# Mutating an antibody Fv against a Luteibacter anthropi DUF2188 protein

The target was a DUF2188 domain-containing protein from Luteibacter anthropi, possibly just one domain of it.

Target sequence: MSPIFIFYPEINGRSWRVLVSGGKKTEFAKEGQAVAFAMSSAETLKRRGRAVKVFKESLAGHWVQLPIPVSSTQLPLGG

Starting antibody Fv: VH: QVQLQESGPGLVKPSQTLSLTCTVSAYSITSRYYWNWIRQHPGKGLEWIGYINYAGITNYNPSLKSRVTISRDTSKNQFSLKLSSVTAADTAVYYCARDDLEEQSYSWGQGTTLTVSS VL: DIQMTQSPSSLSASVGDRVTITCRASQNIHVFLAWYQQKPGKVPKPLIYSFDILHSGVPSRFSGSGSGTDFTLTISSLQPEDVATYFCHQHYNAPWTFGAGTKLELK

Computed backbone of the complex, before any changes:
């Protein structure tokens, strides 16, 4: 399983950091950018046949697993 | 290069309040990391007591929560543990420790032995 | 709370032996398991984090494996300096908990 970690910003640092398993840390100014990068990275790993999970650090110091969105080719809701 | 040093009494009587202080050198406790208290009972494993983090947020082990207060003095770069109503079961080596969630490891102080005895 | 059950509680082995120590979590902790080494009178020293990543300066004879609830620390060829107590630690959710330890001795 290939973990992706999203780390909470340091005080006054204002950078969300993403570590892709075995890779480099990438910094982002906003949480939404970090999450989007983590999800894009997860999709790339999934296409390569890897089991992948995304974890985000909370300010309380525990980890929250984020669901990886399914493809936009899913059947529409309704109707 | 960061150093953590515990200080406090070596002996406390039952029902008293244990008070320990951790002095941190070469790194500001408000800059980063989680600043923990962990104890090790004789012949037993390690027990996490709680932390105060760089933002001033505290979190305590539920088993000890009613008796524990962790605080900091940022002007002295210190954080402290108070544990009330101690019994012989609180006899342990007490460590302060810095937790870096990115490296998922503790940097430990030297530890200080506390004995609860009448 | 997440209980960490470690086995064996103690073992004796000879220099050069392959040593295996196990740790089981009472619920899924994904990858958030660390291994520590503690020698008598010393502070714990980190060996492995994220279940299989060696800390800087740790000899390559140490390795970690597993995931989810079942984890293993392996020493591929025991050295005299590896005599210590080893314990696992889960860092997934508070309260963070430790295994009771495995005391490793030389025969």
């Amino acid at each position: 399983m290939s973990p992706i970690f999203i780390f909470y910003p340091e005080i006054n640092g204002r950078s969300w950091r993403v570590l892709v398993s075995g890779g480099k840390k990438t910094e982002f100014a906003k949480e939404g950018q970090a999450v989007a990068f983590a999800m894009s990275s997860a999709e790339t790993l999934k296409r390569r046949g890897r089991a992948v999970k995304v974890f985000k650090e909370s300010l309380a110091g525990h980890w929250v697993q984020l669901p990886i969105p399914v493809s936009s080719t899913q059947l529409p809701l309704g109707g | 290069q960061v150093q953590l040093q515990e200080s406090g009494p070596g002996l406390v009587k039952p029902s008293q309040t244990l008070s320990l202080t951790c002095t941190v050198s070469a790194y500001s406790i408000t800059s980063r990391y989680y600043w923990n208290w962990i104890r090790q009972h004789p012949g037993k494993g390690l027990e996490w007591i709680g932390y105060i983090n760089y933002a001033g947020i505290t979190n305590y082990n539920p088993s000890l929560k009613s008796r524990v207060t962790i605080s900091r003095d940022t002007s002295k770069n210190q954080f402290s543990l108070k544990l009330s109503s101690v019994t012989a079961a609180d006899t342990a080596v007490y460590y302060c420790a810095r937790d870096d969630l990115e490296e998922q490891s503790y940097s430990w102080g030297q530890g200080t032995t506390l004995t609860v005895s009448s | 709370d997440i209980q960490m059950t470690q086995s064996p509680s103690s073992l004796s082995a000879s220099v050069g032996d392959r040593v295996t120590i196990t740790c089981r979590a009472s619920q899924n902790i994904h990858v958030f398991l660390a291994w520590y080494q503690q020698k008598p009178g010393k502070v714990p020293k980190p060996l492995i984090y994220s279940f299989d990543i060696l800390h800087s300066g740790v000899p390559s004879r140490f390795s970690g494996s597993g995931s989810g609830t079942d984890f293993t620390l392996t020493i591929s060829s025991l050295q005299p300096e590896d005599v210590a107590t080893y314990f696992c630690h889960q860092h997934y959710n508070a309260p963070w908990t430790f295994g009771a330890g495995t005391k490793l001795e030389l025969k």

The site comprised strands bearing aromatic residues (F5, F7, F55, W63) and charged ones (R17, K25, K53, E57), plus loops including Y8 to N12 and L59 to A60. Numbering runs sequentially along each chain, without an antibody numbering scheme. All structures and binding effects here were computed, not measured.

## Round 1: heavy-chain A55G and light-chain H30N

According to the model, these mutations likely diminished binding. Light-chain N30 kept the histidine's hydrogen bond to target K53 but no longer packed against it, and heavy-chain G55 lost a faint contact with target I11. Heavy-chain Y34 and N53 also lost hydrogen bonds to the target L59 backbone. The starting design stayed.

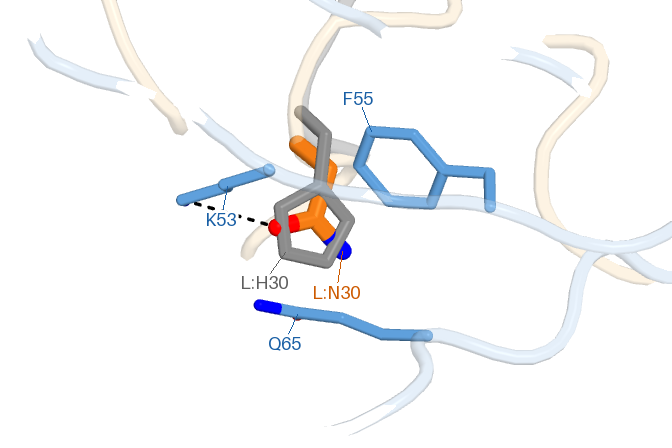
Light-chain H30N near target K53, F55 and Q65, with the old side chain gray, the new one orange and target residues blue. Here and below, any dashes link polar atoms that lie close in one sampled model; the text counts only contacts that most of the models share.

## Round 2: heavy-chain Y51E and light-chain Y92F

When these were modeled, the complex was greatly destabilized. Heavy-chain Y51 had hydrogen-bonded to the target A60 backbone, and light-chain Y92 had rested against target W63. The variant could not be placed reliably, so its contacts were unknown.

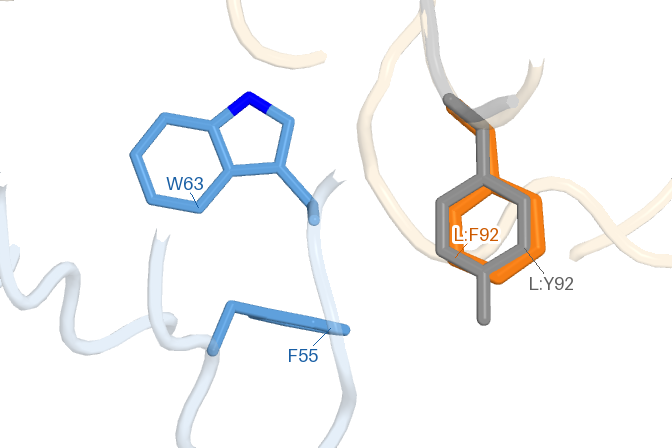
Light-chain Y92F near target F55 and W63.

## Round 3: heavy-chain I57S and light-chain H30Y, H91N and N93G

This set was flagged for a large drop in predicted affinity. Heavy-chain I57 had packed against target L59, and light-chain H30 against K53 and F55, while light-chain H91 and N93 had only grazed the target. No trustworthy structure emerged to separate their effects.

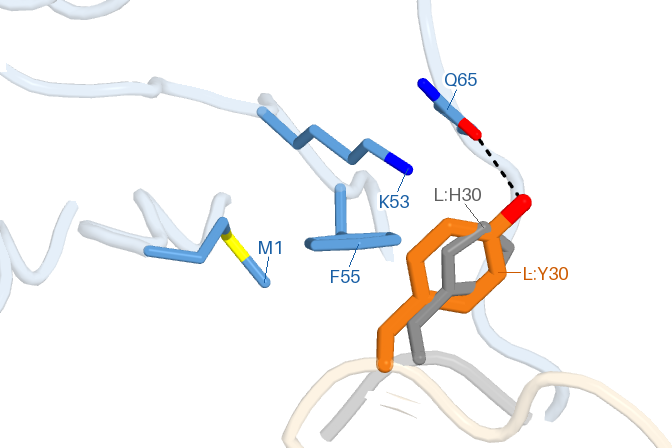
Light-chain H30Y near target K53, F55 and Q65.

## Round 4: light-chain H91Y

The prediction for H91Y was affinity-reducing. The histidine had only brushed target W63. A larger ring may have been hard to accommodate, but the variant's placement was too uncertain to tell.

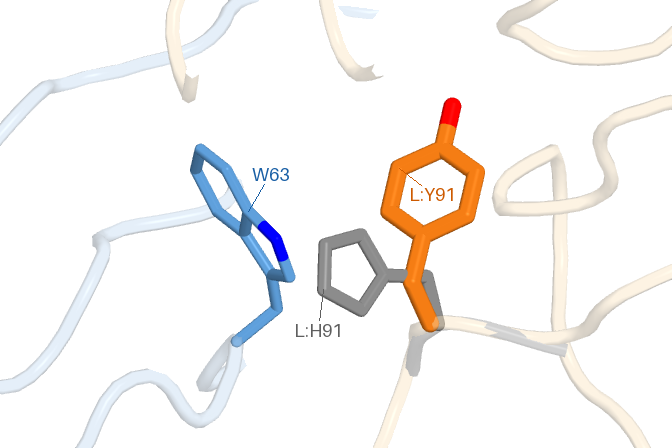
Light-chain H91Y near target W63.

## Round 5: heavy-chain A55S and light-chain V31F

The predicted complex was much looser than with the best design so far. Light-chain V31 had fitted against target P3 and F5, while heavy-chain A55 had skimmed I11. Phenylalanine may have crowded the valine's spot, though no dependable structure confirmed this.

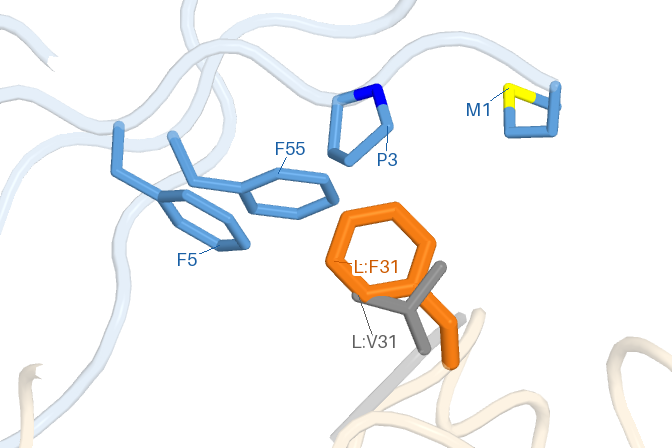
Light-chain V31F near target P3, F5 and F55.

## Round 6: heavy-chain R32E, Y34F and I57Q and light-chain S50T

Following these mutations, the antibody was expected to bind far less tightly. Heavy-chain R32 had formed a salt bridge with target E10, and heavy-chain Y34 had hydrogen-bonded to E57 and the L59 backbone. Reversing the charge and removing the hydroxyl could each have hurt, but the model settled on no clear arrangement.

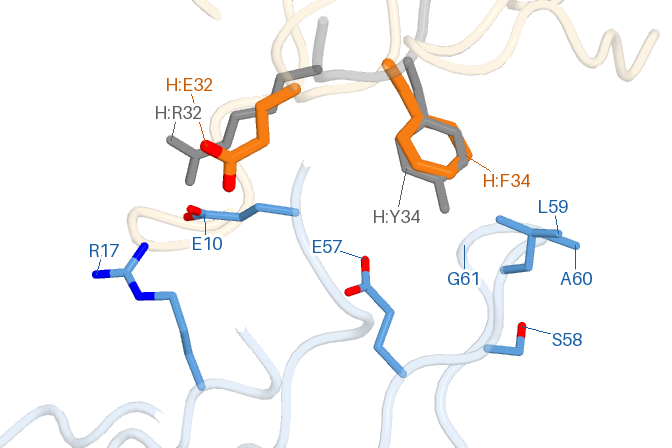
Heavy-chain Y34F and R32E near target E10, R17, E57 and L59.

## Round 7: light-chain H55Q

By the model's account, H55Q likely had no effect on binding. Neither residue touched the target steadily, and the starting design remained the best design so far.

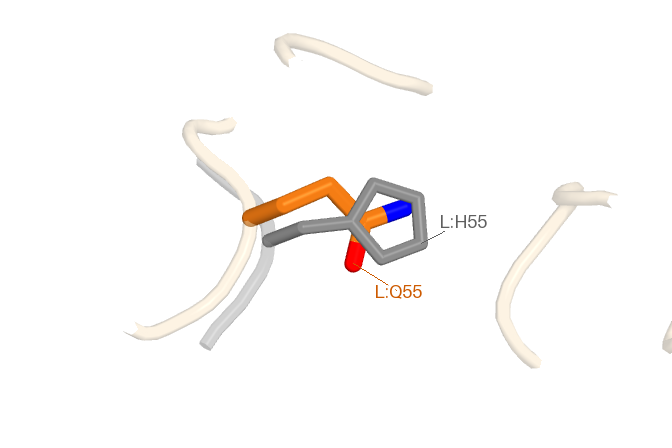
Light-chain H55Q, with no target residue close enough to draw.

## Round 8: heavy-chain L101R and light-chain F51A

Modeling this pair stabilized the complex. Heavy-chain L101 had packed against target E57 and G61. Arginine kept that packing with its long stem, while adding a salt bridge to E57 and a hydrogen bond to the G61 backbone. It probably drove the gain, since light-chain position 51 made no steady contact, although neither mutation was tested alone. Both were carried forward.

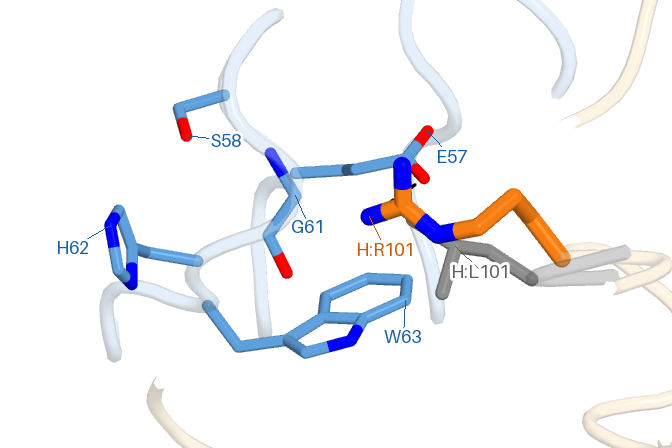
Heavy-chain L101R near target E57, G61 and W63.

## Round 9: heavy-chain Y33F

Predicted affinity stayed about flat with Y33F. Neither ring held a lasting target contact, so the hydroxyl seemed dispensable. The mutation was set aside.

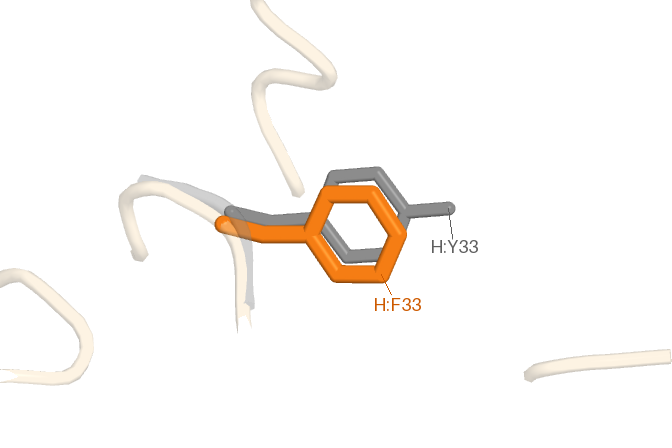
Heavy-chain Y33F, with no target residue close enough to draw.

## Round 10: heavy-chain R32D and I57Y

The model classed this pair as affinity-reducing, and it was dropped. Heavy-chain D32 replaced the salt bridge to target E10 with a meeting of two negative charges. Heavy-chain Y57 still packed against target L59, as isoleucine had, making repulsion the likelier explanation.

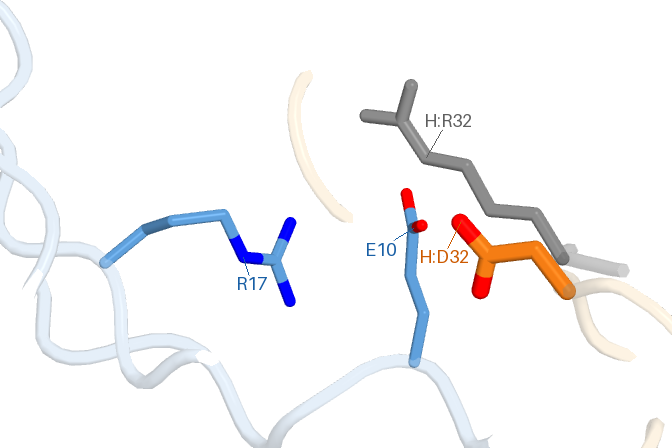
Heavy-chain R32D near target E10 and R17.

## Round 11: heavy-chain R101N and Q104S

This complex was likely looser than with the best design so far, the model indicated. Heavy-chain N101 hydrogen-bonded to target E57 and the G61 backbone but, being neutral, lost the salt bridge. Heavy-chain S104 gave up only a marginal contact with target F5. Together with round 8, this suggested that positive charge mattered at position 101, and arginine stayed.

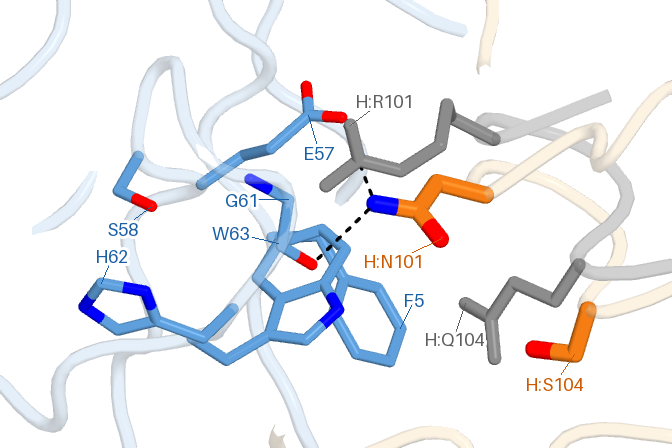
Heavy-chain R101N and Q104S near target F5, E57 and G61.

## Round 12: light-chain P95S

After P95S, the antibody was predicted to bind more tightly. Neither residue contacted the target steadily. Elsewhere, heavy-chain Y34 traded its hydrogen bond to the target L59 backbone for one to E57, and heavy-chain I57 took over its packing against A60. Removing a rigid proline may have let the loops resettle, though the contacts did not clearly explain the gain. P95S was carried forward.

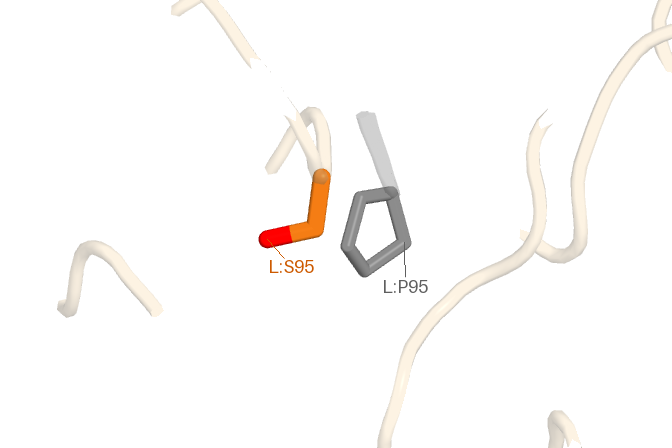
Light-chain P95S, with no target residue close enough to draw.

## Round 13: heavy-chain Y34N

The model suggested that Y34N weakened binding. Tyrosine had packed against target G61 and hydrogen-bonded to its backbone and to E57. Asparagine kept none of these contacts, probably because it was too short, and was discarded.

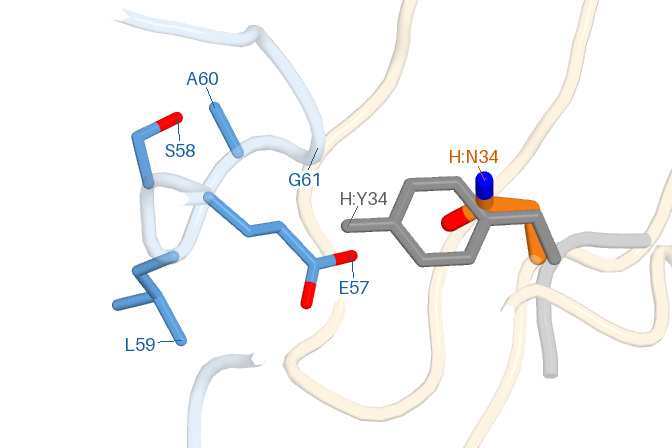
Heavy-chain Y34N near target E57, L59 and G61.

## Round 14: light-chain Y92R

With Y92R modeled, the complex was destabilized. Tyrosine had lain against target F55 and W63, whereas arginine hydrogen-bonded to the W63 backbone without that packing. Bonds from light-chain H30 to target K53 and heavy-chain Y34 to E57 also disappeared. The new bonding apparently could not compensate, so tyrosine stayed.

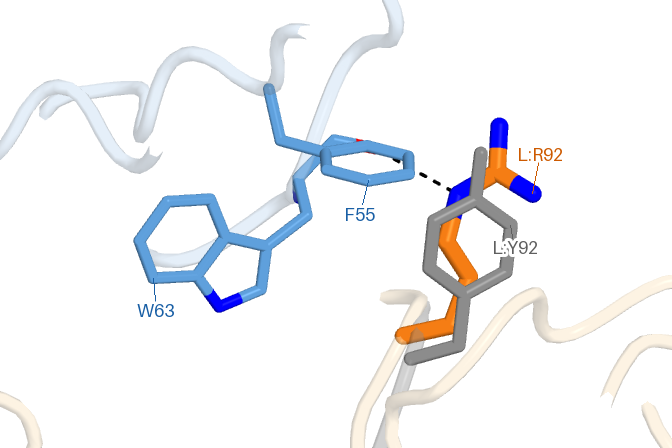
Light-chain Y92R near target F55 and W63.

## Round 15: heavy-chain Y51L and N53T

Computed affinity went down with this pair, which was not kept. Heavy-chain Y51 and N53 had hydrogen-bonded to the backbone of target A60 and L59, respectively. Leucine has no polar side-chain group, and threonine scarcely reached the loop. A new bond from heavy-chain N59 to A60 seemingly fell short of replacing them.

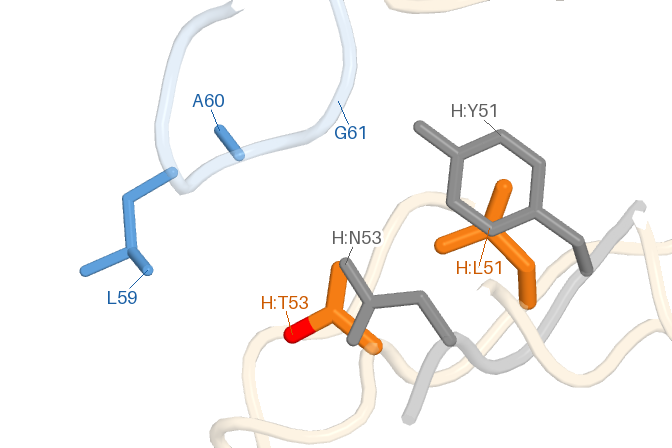
Heavy-chain N53T and Y51L near target L59, A60 and G61.

## Round 16: light-chain H91V

H91V was predicted to be affinity-neutral and was not retained. Like histidine, valine only grazed target W63. Alongside round 4, this suggested that the position tolerated a smaller side chain better than a larger one.

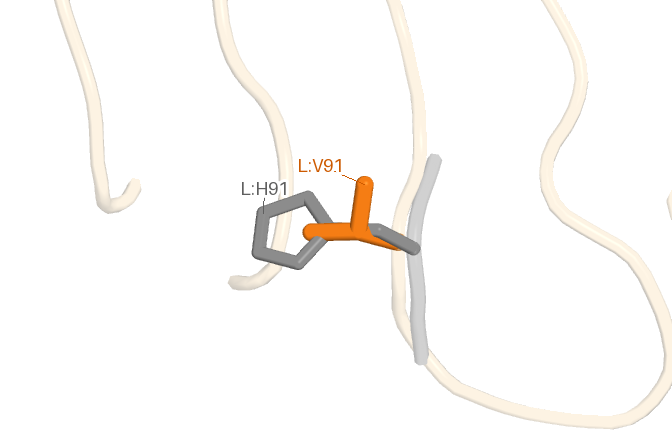
Light-chain H91V, with no target residue close enough to draw.

## Round 17: heavy-chain N59S and E102G and light-chain F32V and N93Q

The modeled complex was far looser than with the best design so far. Heavy-chain G102 lost glutamate's salt bridges to target R17 and K25. Light-chain V32 kept target F5 but lost F55 and W63, and light-chain Q93 lost a hydrogen bond to the W63 backbone. Heavy-chain position 59 made no steady contact either way. Any of the losses could have contributed, and the set was discarded.

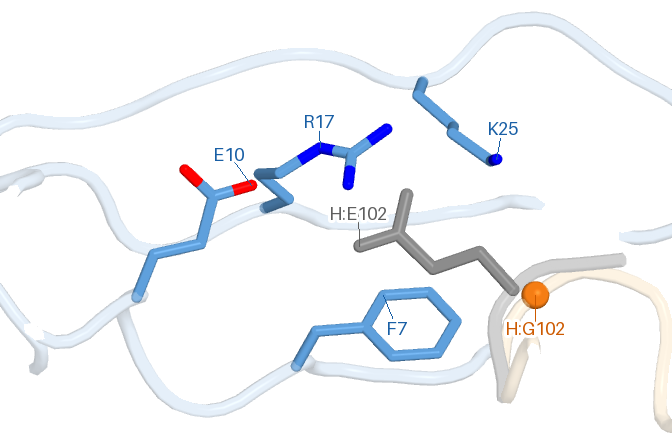
Heavy-chain E102G near target F7, R17 and K25.

## Round 18: heavy-chain Y33F, Y54F and Y106T and light-chain H55Q

Following these mutations, the antibody was expected to bind more tightly, and all were kept. Heavy-chain Y54 had hydrogen-bonded to the target P9 backbone and packed against E10, I11 and L59; phenylalanine instead packed against Y8 and E10. Heavy-chain R32 lost its salt bridge to E10. The other mutated positions made no steady contact. Y33F and H55Q had been neutral alone, pointing tentatively to Y54F or Y106T, but the contacts offered no clear explanation.

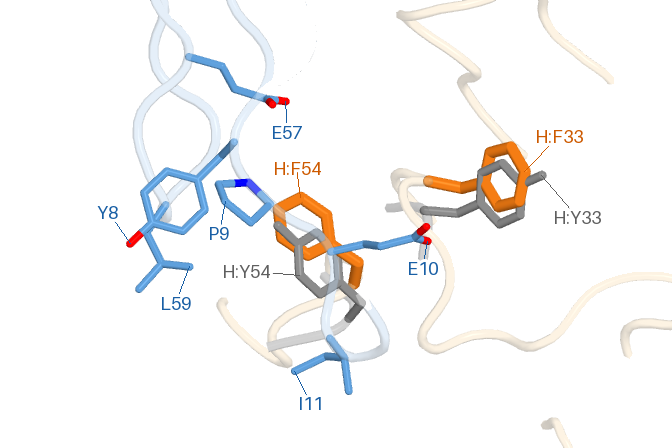
Heavy-chain Y54F and Y33F near target Y8, P9, E10 and I11.

## The overall best design

The round 18 design was predicted to bind far better than the start, with a confidently modeled interface. It carried heavy-chain Y33F, Y54F, L101R and Y106T, and light-chain F51A, H55Q and P95S.

Final sequence: VH: QVQLQESGPGLVKPSQTLSLTCTVSAYSITSRFYWNWIRQHPGKGLEWIGYINFAGITNYNPSLKSRVTISRDTSKNQFSLKLSSVTAADTAVYYCARDDREEQSTSWGQGTTLTVSS VL: DIQMTQSPSSLSASVGDRVTITCRASQNIHVFLAWYQQKPGKVPKPLIYSADILQSGVPSRFSGSGSGTDFTLTISSLQPEDVATYFCHQHYNASWTFGAGTKLELK

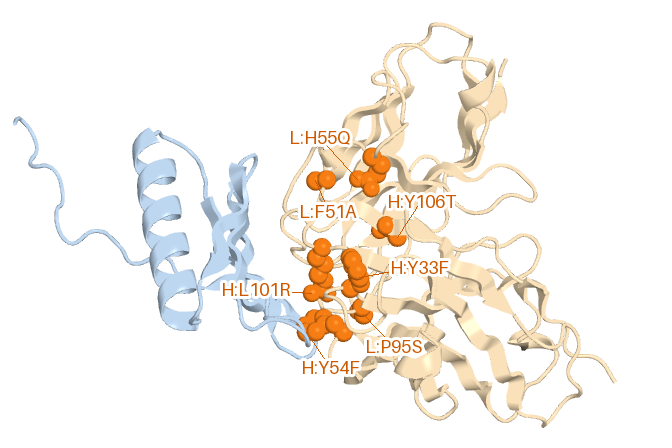
The final complex, with the target pale blue, the binder pale orange and side chains differing from the start as orange spheres.

## What this target wants from a binder

The predictions favored matched charges: arginine at heavy-chain 101 for target E57, and glutamate at heavy-chain 102 for R17 and K25. Around target E57 to G61, they favored hydrogen-bonding side chains with enough reach, namely heavy-chain Y34, Y51 and N53. They also favored aromatic rings at light-chain 32 and 92 against target F55 and W63, with light-chain H30 bonding to K53. Heavy-chain F54 suited the loop at target Y8 and E10.

The predictions disfavored shortening heavy-chain Y34, putting arginine at light-chain 92 and enlarging light-chain H91. Less certainly, they argued against an acid at heavy-chain 32 or bulk at light-chain 31. Much of this evidence came from combined mutations, whereas light-chain P95S on its own showed that a position without steady target contact could still improve predicted binding.